# Side-chain swaps in a minibinder for a YgiT-type zinc finger protein

The target is a YgiT-type zinc finger protein from Sporolactobacillus.

Target sequence: MLLVKQQKVQRHESTCICGEHAEFRYGTRDFFIGTRKITVQNIPHFYCSRCNKAYYDSNLPVDKLLRYAYLNNMDEIDWNNKERYI

Starting binder: QQILTVTIPTDLEEDREYVFFLDEPLGGRTFYVIIRYTRPPGGSGNIRRLYVRVYKENNNGEYDEYEYEYEYEYEYYEEEVILEIPIRLPQ

In silico complex, binder last:
Amino acid sequence: MLLVKQQKVQRHESTCICGEHAEFRYGTRDFFIGTRKITVQNIPHFYCSRCNKAYYDSNLPVDKLLRYAYLNNMDEIDWNNKERYI
Amino acid sequence: QQILTVTIPTDLEEDREYVFFLDEPLGGRTFYVIIRYTRPPGGSGNIRRLYVRVYKENNNGEYDEYEYEYEYEYEYYEEEVILEIPIRLPQ
Repeated sequence: MLLVKQQKVQRHESTCICGEHAEFRYGTRDFFIGTRKITVQNIPHFYCSRCNKAYYDSNLPVDKLLRYAYLNNMDEIDWNNKERYI
Repeated sequence: QQILTVTIPTDLEEDREYVFFLDEPLGGRTFYVIIRYTRPPGGSGNIRRLYVRVYKENNNGEYDEYEYEYEYEYEYYEEEVILEIPIRLPQ
């Protein structure tokens, strides 16, 4: 295993690790926990089209929303309703 | 410096965001990891390029975010591989 690149990401950083600008958007993203797919609707994220990679603001409770959906057997969860769940 | 260890199945699908929750805090902190991988062009079928994002809980209940890029070859352990992620923390 070879570590190619390591970078600490600053909050609200719009620069992808590849050096390109990542575009901020709201949208649907699929996350996989094991074989379970959980779709998070309307999540704010930065998207790099060159790397086809999304990343999230460190103040966003993505982990808590995903854990809630996982524990409650939900295949979809809407970011706009996060206060209802966490 | 600490080392975060994540065990990754070798049969993950390309370009999917896989989330690993670490329920046992490393150094008293909570981590979660998002991994996406791709196969590099012209590489052998057992070579993977991993884009790894680690979210580390800080003392304010917020998360610090770290990005890593790895190339990985597996031949000996066909079902799982161990990813060692160096986390630079104040001690």

Every structure and every effect on binding described here comes from computer prediction, not measurement.

## Round 1: F21I, D23E and Y70R

Binder F21 packs against target I33, D63, L66 and R67, Y70 lies on target M1 and L3, and D23 has no stable contact. Are these swaps beneficial, detrimental or neutral?

Prediction: Strongly detrimental. No reliable binding pose emerges. Losing two aromatic packing surfaces is a plausible cause, though no swap is tested alone.

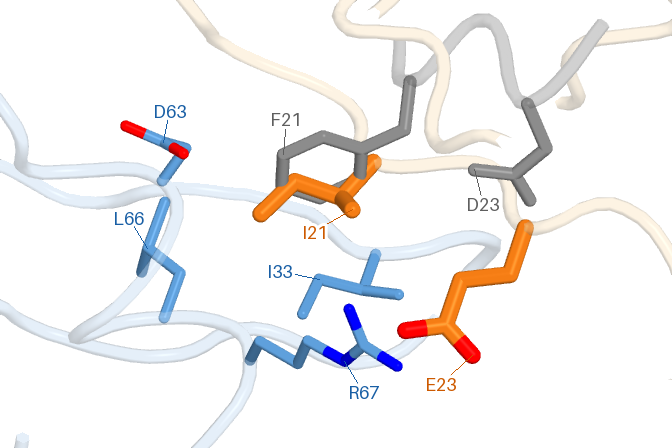
F21I and D23E with target I33, D63, L66 and R67; old side chains are gray, new ones orange and target residues blue. Only one of the repeated predictions is pictured each time, with dashes for its possible hydrogen bonds; some don't hold up in repeat predictions, and the text doesn't count them.

## Round 2: Y55A and E62N

Binder Y55 hydrogen-bonds to the backbone of target Y56, while E62 forms a salt bridge with target R11 and touches N59. Would this variant be a stronger or a weaker candidate?

Prediction: Much weaker, it seems. The binder cannot be placed with confidence. Alanine lacks the hydroxyl and asparagine the charge, so either loss could matter.

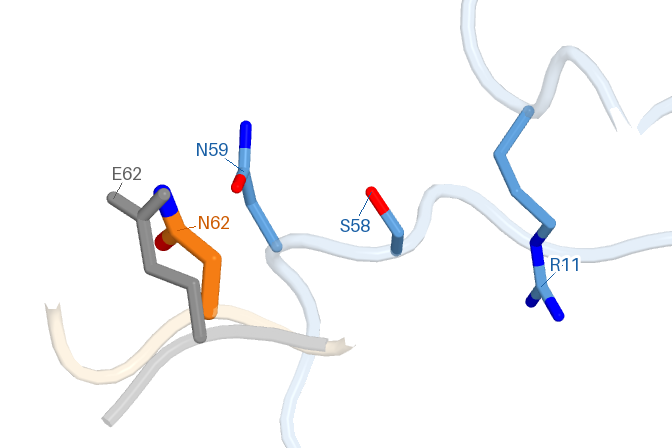
E62N with target R11, S58 and N59.

## Round 3: E62L and P86F

Binder E62 pairs with target R11, and P86 grazes target L3 and Q6. Any binding benefit from these swaps?

Prediction: None. They are a liability, and the pose is uncertain. Both variants that neutralize E62 lose ground, hinting that its charge helps, but each carries a second swap.

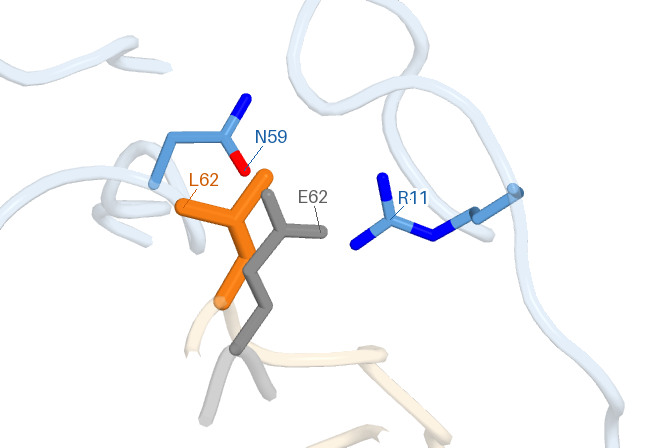
E62L with target R11 and N59.

## Round 4: G61D and Y68H

Binder G61 sits in a loop without a lasting contact. Y68, on a strand, packs against target L3 and Q6 and hydrogen-bonds to Q6. Which label fits: beneficial, detrimental or neutral?

Prediction: Beneficial, and this becomes the parent sequence. Neither new residue holds a steady contact, and binder Y63 stops packing on target S58, so the contacts do not explain the gain.

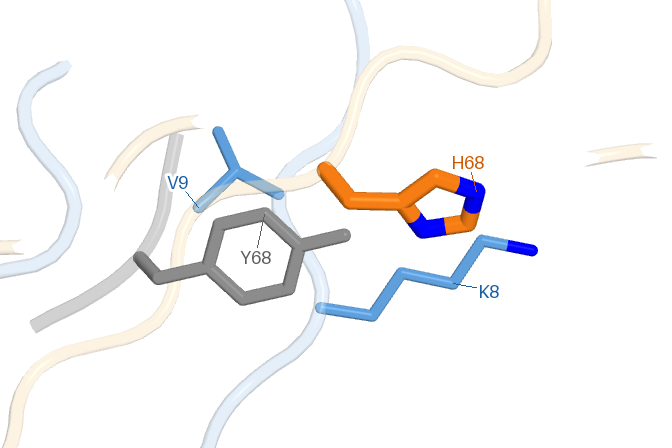
Y68H with target K8 and V9, the old binder overlaid on the new pose.

## Round 5: E17R, Y72R and P86M

Binder E17 forms a salt bridge with target R29, pairs backbones with F32 and hydrogen-bonds to Y56. Binder Y72 rests on target V4, and P86 brushes target Q6. Is the variant stronger or weaker?

Prediction: Far weaker, with no dependable pose. An arginine facing target R29 would turn attraction into repulsion, though the other swaps may contribute.

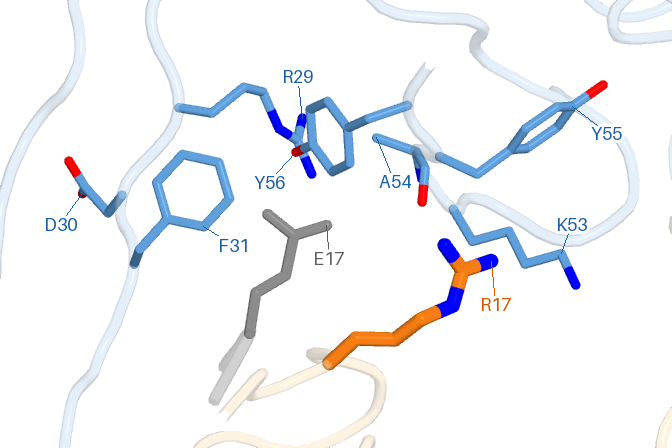
E17R modelled in the parent's pose, near target R29, F31 and Y56.

## Round 6: Y18E, V19W and E57W

Binder Y18 packs on target F32. V19 pairs backbones with that residue and nestles against target F31 and L66. Binder E57 touches target K64, close to the like-charged D63. Does binding gain anything?

Prediction: No, it suffers badly, and no convincing complex forms. Tryptophan may crowd the valine's space, and glutamate is probably a poor partner for a phenyl ring.

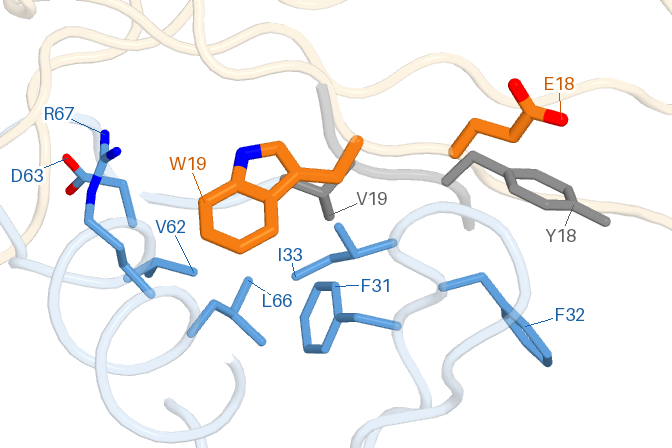
V19W and Y18E modelled in the parent's pose, near target F31, F32 and L66.

## Round 7: N60G

Binder N60 is a loop residue with no persistent target contact. Is glycine here beneficial, detrimental or neutral?

Prediction: Beneficial, so it joins the parent sequence. G60 makes no steady contact either, but nearby binder E57 gains a salt bridge with target R67. Glycine's backbone freedom may let the loop settle more favorably.

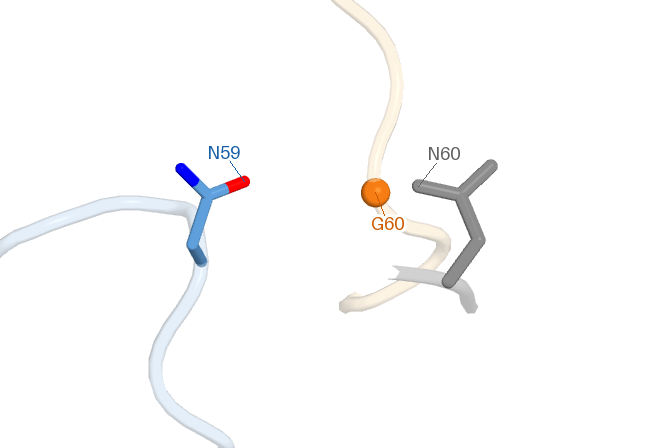
N60G with target N59.

## Round 8: N58W and E71Y

Binder N58 hydrogen-bonds to the backbone of target N59 and packs on P61. Binder E71 only skims target V4. Do these swaps make a stronger or a weaker candidate?

Prediction: A much weaker one, without a trustworthy pose. A bulky indole may not fit where a small amide meets the target's loop, although E71Y could share the blame.

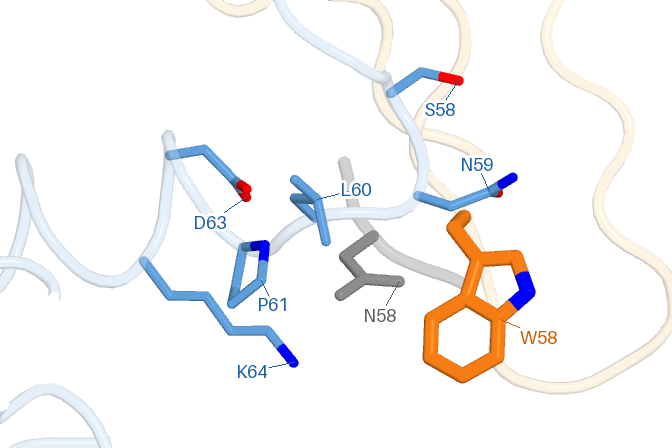
N58W modelled in the parent's pose, near target N59, P61 and D63.

## Round 9: E67R and Y72F

Binder E67 forms a salt bridge with target K53, packs on I17 and Y55, and hydrogen-bonds to Y55. Binder Y72 now has no stable contact. Is there any benefit?

Prediction: None; the pair is a serious liability. The pose shifts, leaving R67 only glancing contacts, including target V9 and Y55, while F72 packs on target V4. Reversing the charge that faced target K53 is the likelier cause.

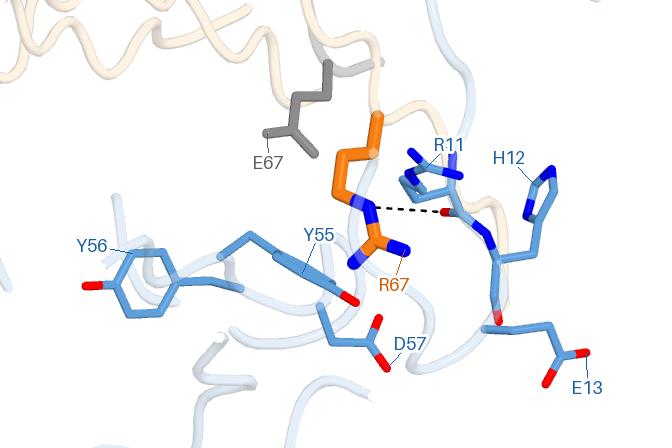
E67R with target R11, E13 and Y55, the old binder overlaid on the new pose.

## Round 10: Y55L and Y66F

Binder Y55 hydrogen-bonds to the backbone of target Y56 and packs on Y56 and S58. Binder Y66 grazes target V9. Beneficial, detrimental or neutral?

Prediction: Highly detrimental, with no well-defined pose. As in round 2, position 55 loses its ring and hydroxyl. That suggests tyrosine matters here, though neither round isolates it.

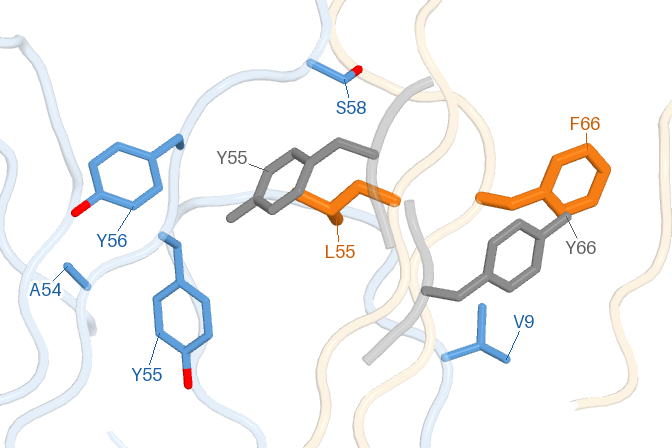
Y55L and Y66F modelled in the parent's pose, near target V9, Y56 and S58.

## Round 11: R16H

Binder R16, in a loop, lies against target F32. Would histidine make a stronger or a weaker candidate?

Prediction: Much weaker, it seems. H16 still packs on F32, and binder Y63 and H68 gain contacts, but binder E57 loses its salt bridge to target R67. Arginine's long cationic side chain may suit the aromatic ring better, though the local contacts do not explain so large a drop.

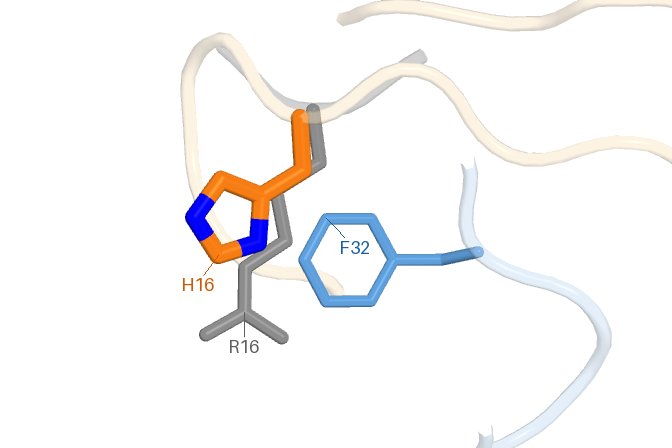
R16H with target F32.

## Round 12: E17D, D64Y and H68Y

Binder E17 engages target R29, F32 and Y56. Binder D64 has no lasting contact, and H68 brushes target Q6. Any binding benefit?

Prediction: Yes, a predicted benefit, and all three swaps carry forward. D17 keeps the R29 salt bridge and F32 backbone pairing but lets go of Y56. Y64 grazes target S58, and the restored Y68 packs on and hydrogen-bonds to target Q7. Binder R36 loses a hydrogen bond to target C51 and nears the like-charged R29. A shorter acid appears sufficient at 17, but the credit cannot be divided.

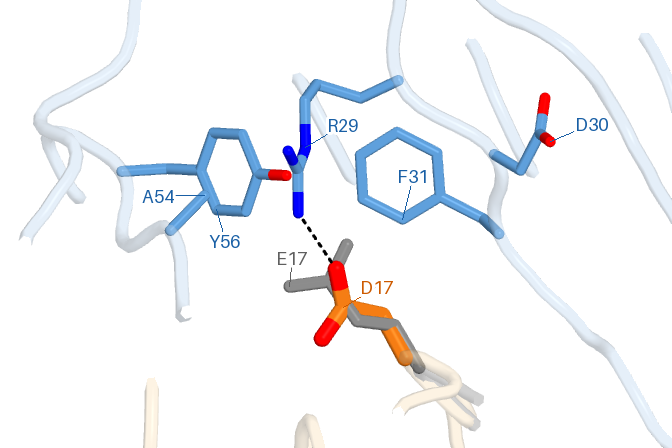
E17D with target R29, F31 and Y56.

## Round 13: Y37M and G42N

Neither binder Y37, on a strand, nor G42, in a loop, holds a target contact. Is this pair beneficial, detrimental or neutral?

Prediction: Beneficial, giving a new parent sequence. Both replacements also lack steady contacts, and binder F21 stops packing on target I33. The interface offers no explanation; the effect may run through the binder's own fold.

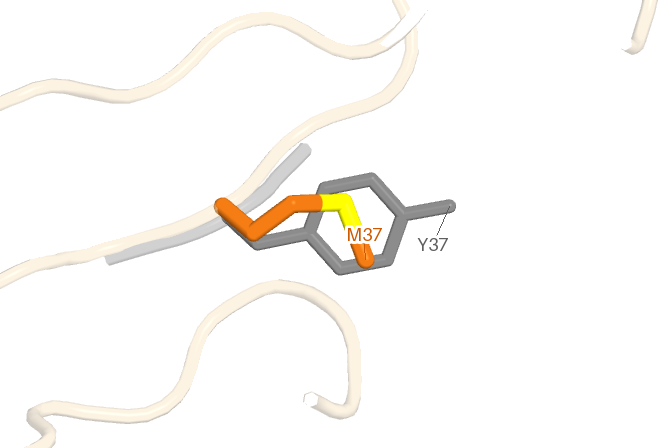
Y37M, with no target residue close enough to draw.

## Round 14: Y18L and E65W

Binder Y18 packs on target F32, and E65 lightly touches target R11. Stronger or weaker?

Prediction: Far weaker. L18 still meets F32, while W65 pairs backbones with target Q10 and packs on Q10, R11 and E13. The pose shifts, however: binder E57 loses target R67, and binder N58 loses target N59 and P61. The new contacts seem to come at the expense of more useful ones.

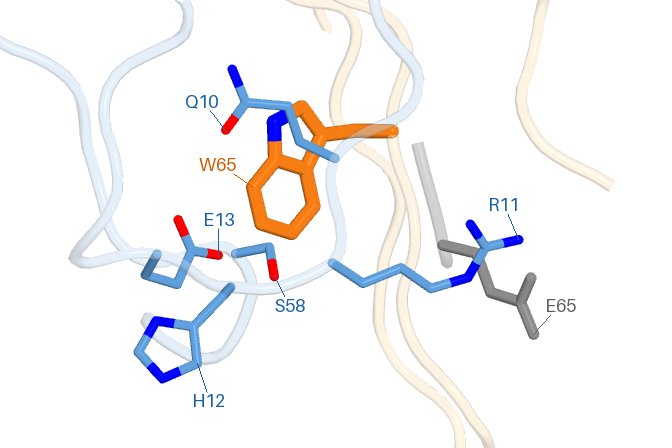
E65W with target Q10, R11 and E13, the old binder overlaid on the new pose.

## Round 15: Y64E and Y66Q

The backbone of binder Y64 hydrogen-bonds to target R11 and N59, and Y66 packs on target K8. Does binding benefit?

Prediction: No real benefit, no real harm, so the parent sequence stays. E64 packs on target V9 and forms a salt bridge with R11, while Q66 just reaches target Q7. Binder E67 trades a hydrogen bond to target S58 for a salt bridge with K53. Gains and losses appear to cancel.

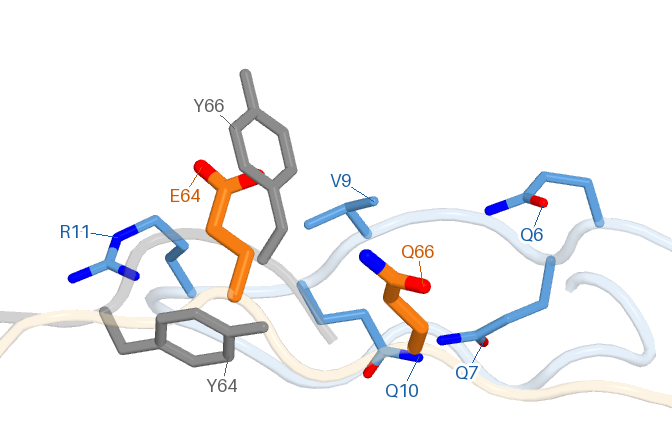
Y64E and Y66Q with target Q7, V9 and R11, the old binder overlaid on the new pose.

## Round 16: N59P and Y74W

Binder N59 grazes target K64, and Y74 skims target M1, L2 and L3. Which label applies: beneficial, detrimental or neutral?

Prediction: Severely detrimental. P59 packs on target N59, and W74 makes no stable contact. Binder N58 loses target N59 and P61, and Y64 loses its hydrogen bond to target N59. Proline's rigidity may distort the loop, though the swap is not isolated.

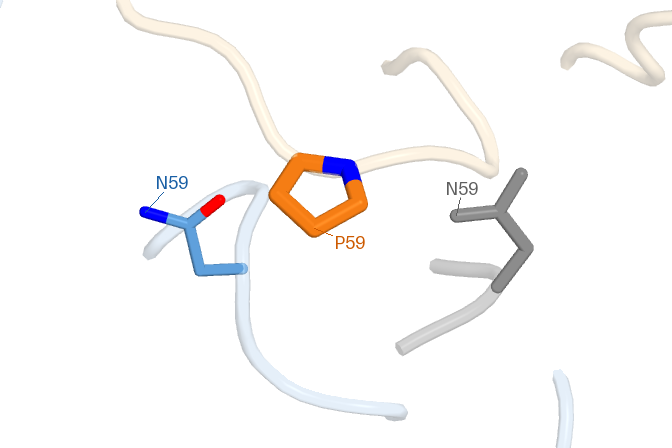
N59P with target N59, the old binder overlaid on the new pose.

## What does this target want from a binder?

The best design comes from round 13 and carries E17D, Y37M, G42N, N60G, G61D and D64Y. It is predicted to bind far better than the start, with a confidently modelled interface.

Final binder: QQILTVTIPTDLEEDRDYVFFLDEPLGGRTFYVIIRMTRPPNGSGNIRRLYVRVYKENNGDEYYEYEYEYEYEYEYYEEEVILEIPIRLPQ

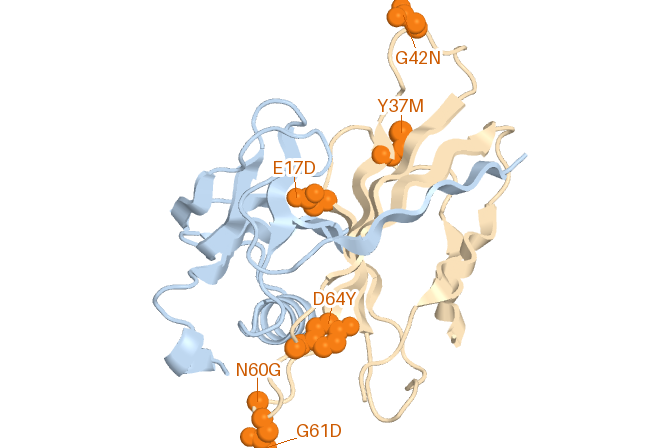
The final complex, with the target pale blue, the binder pale orange and side chains that differ from the start as orange spheres.

The predictions favor two stretches of backbone pairing. Binder D17 and V19 pair with target F32, and binder E67, E69, E71 and E73 pair with target V9, Q7, K5 and L3, a register shifted from the start.

Around the first stretch, they favor arginine at binder 16, an acid at 17 facing target R29, and tyrosine at 18 against target F32. A compact hydrophobic residue at 19 meets target F31 and L66, and an aromatic at 21 lies on target D63 and R67. Along the second, acids at 67 and 69 complement target R11 and K53.

Between them, the favored designs keep binder Y55 bonded to the backbone of target Y56, E57 paired with target R67, and a small polar N58 against target N59 and P61, with flexible glycine at 60.

The predictions argue against histidine at binder 16, positive charge at 17 or 67, loss of Y55 or E62, tryptophan at 19, 57, 58 or 65, and proline at 59. Only R16H and N60G are tested alone, so the other preferences are inferences from combined swaps.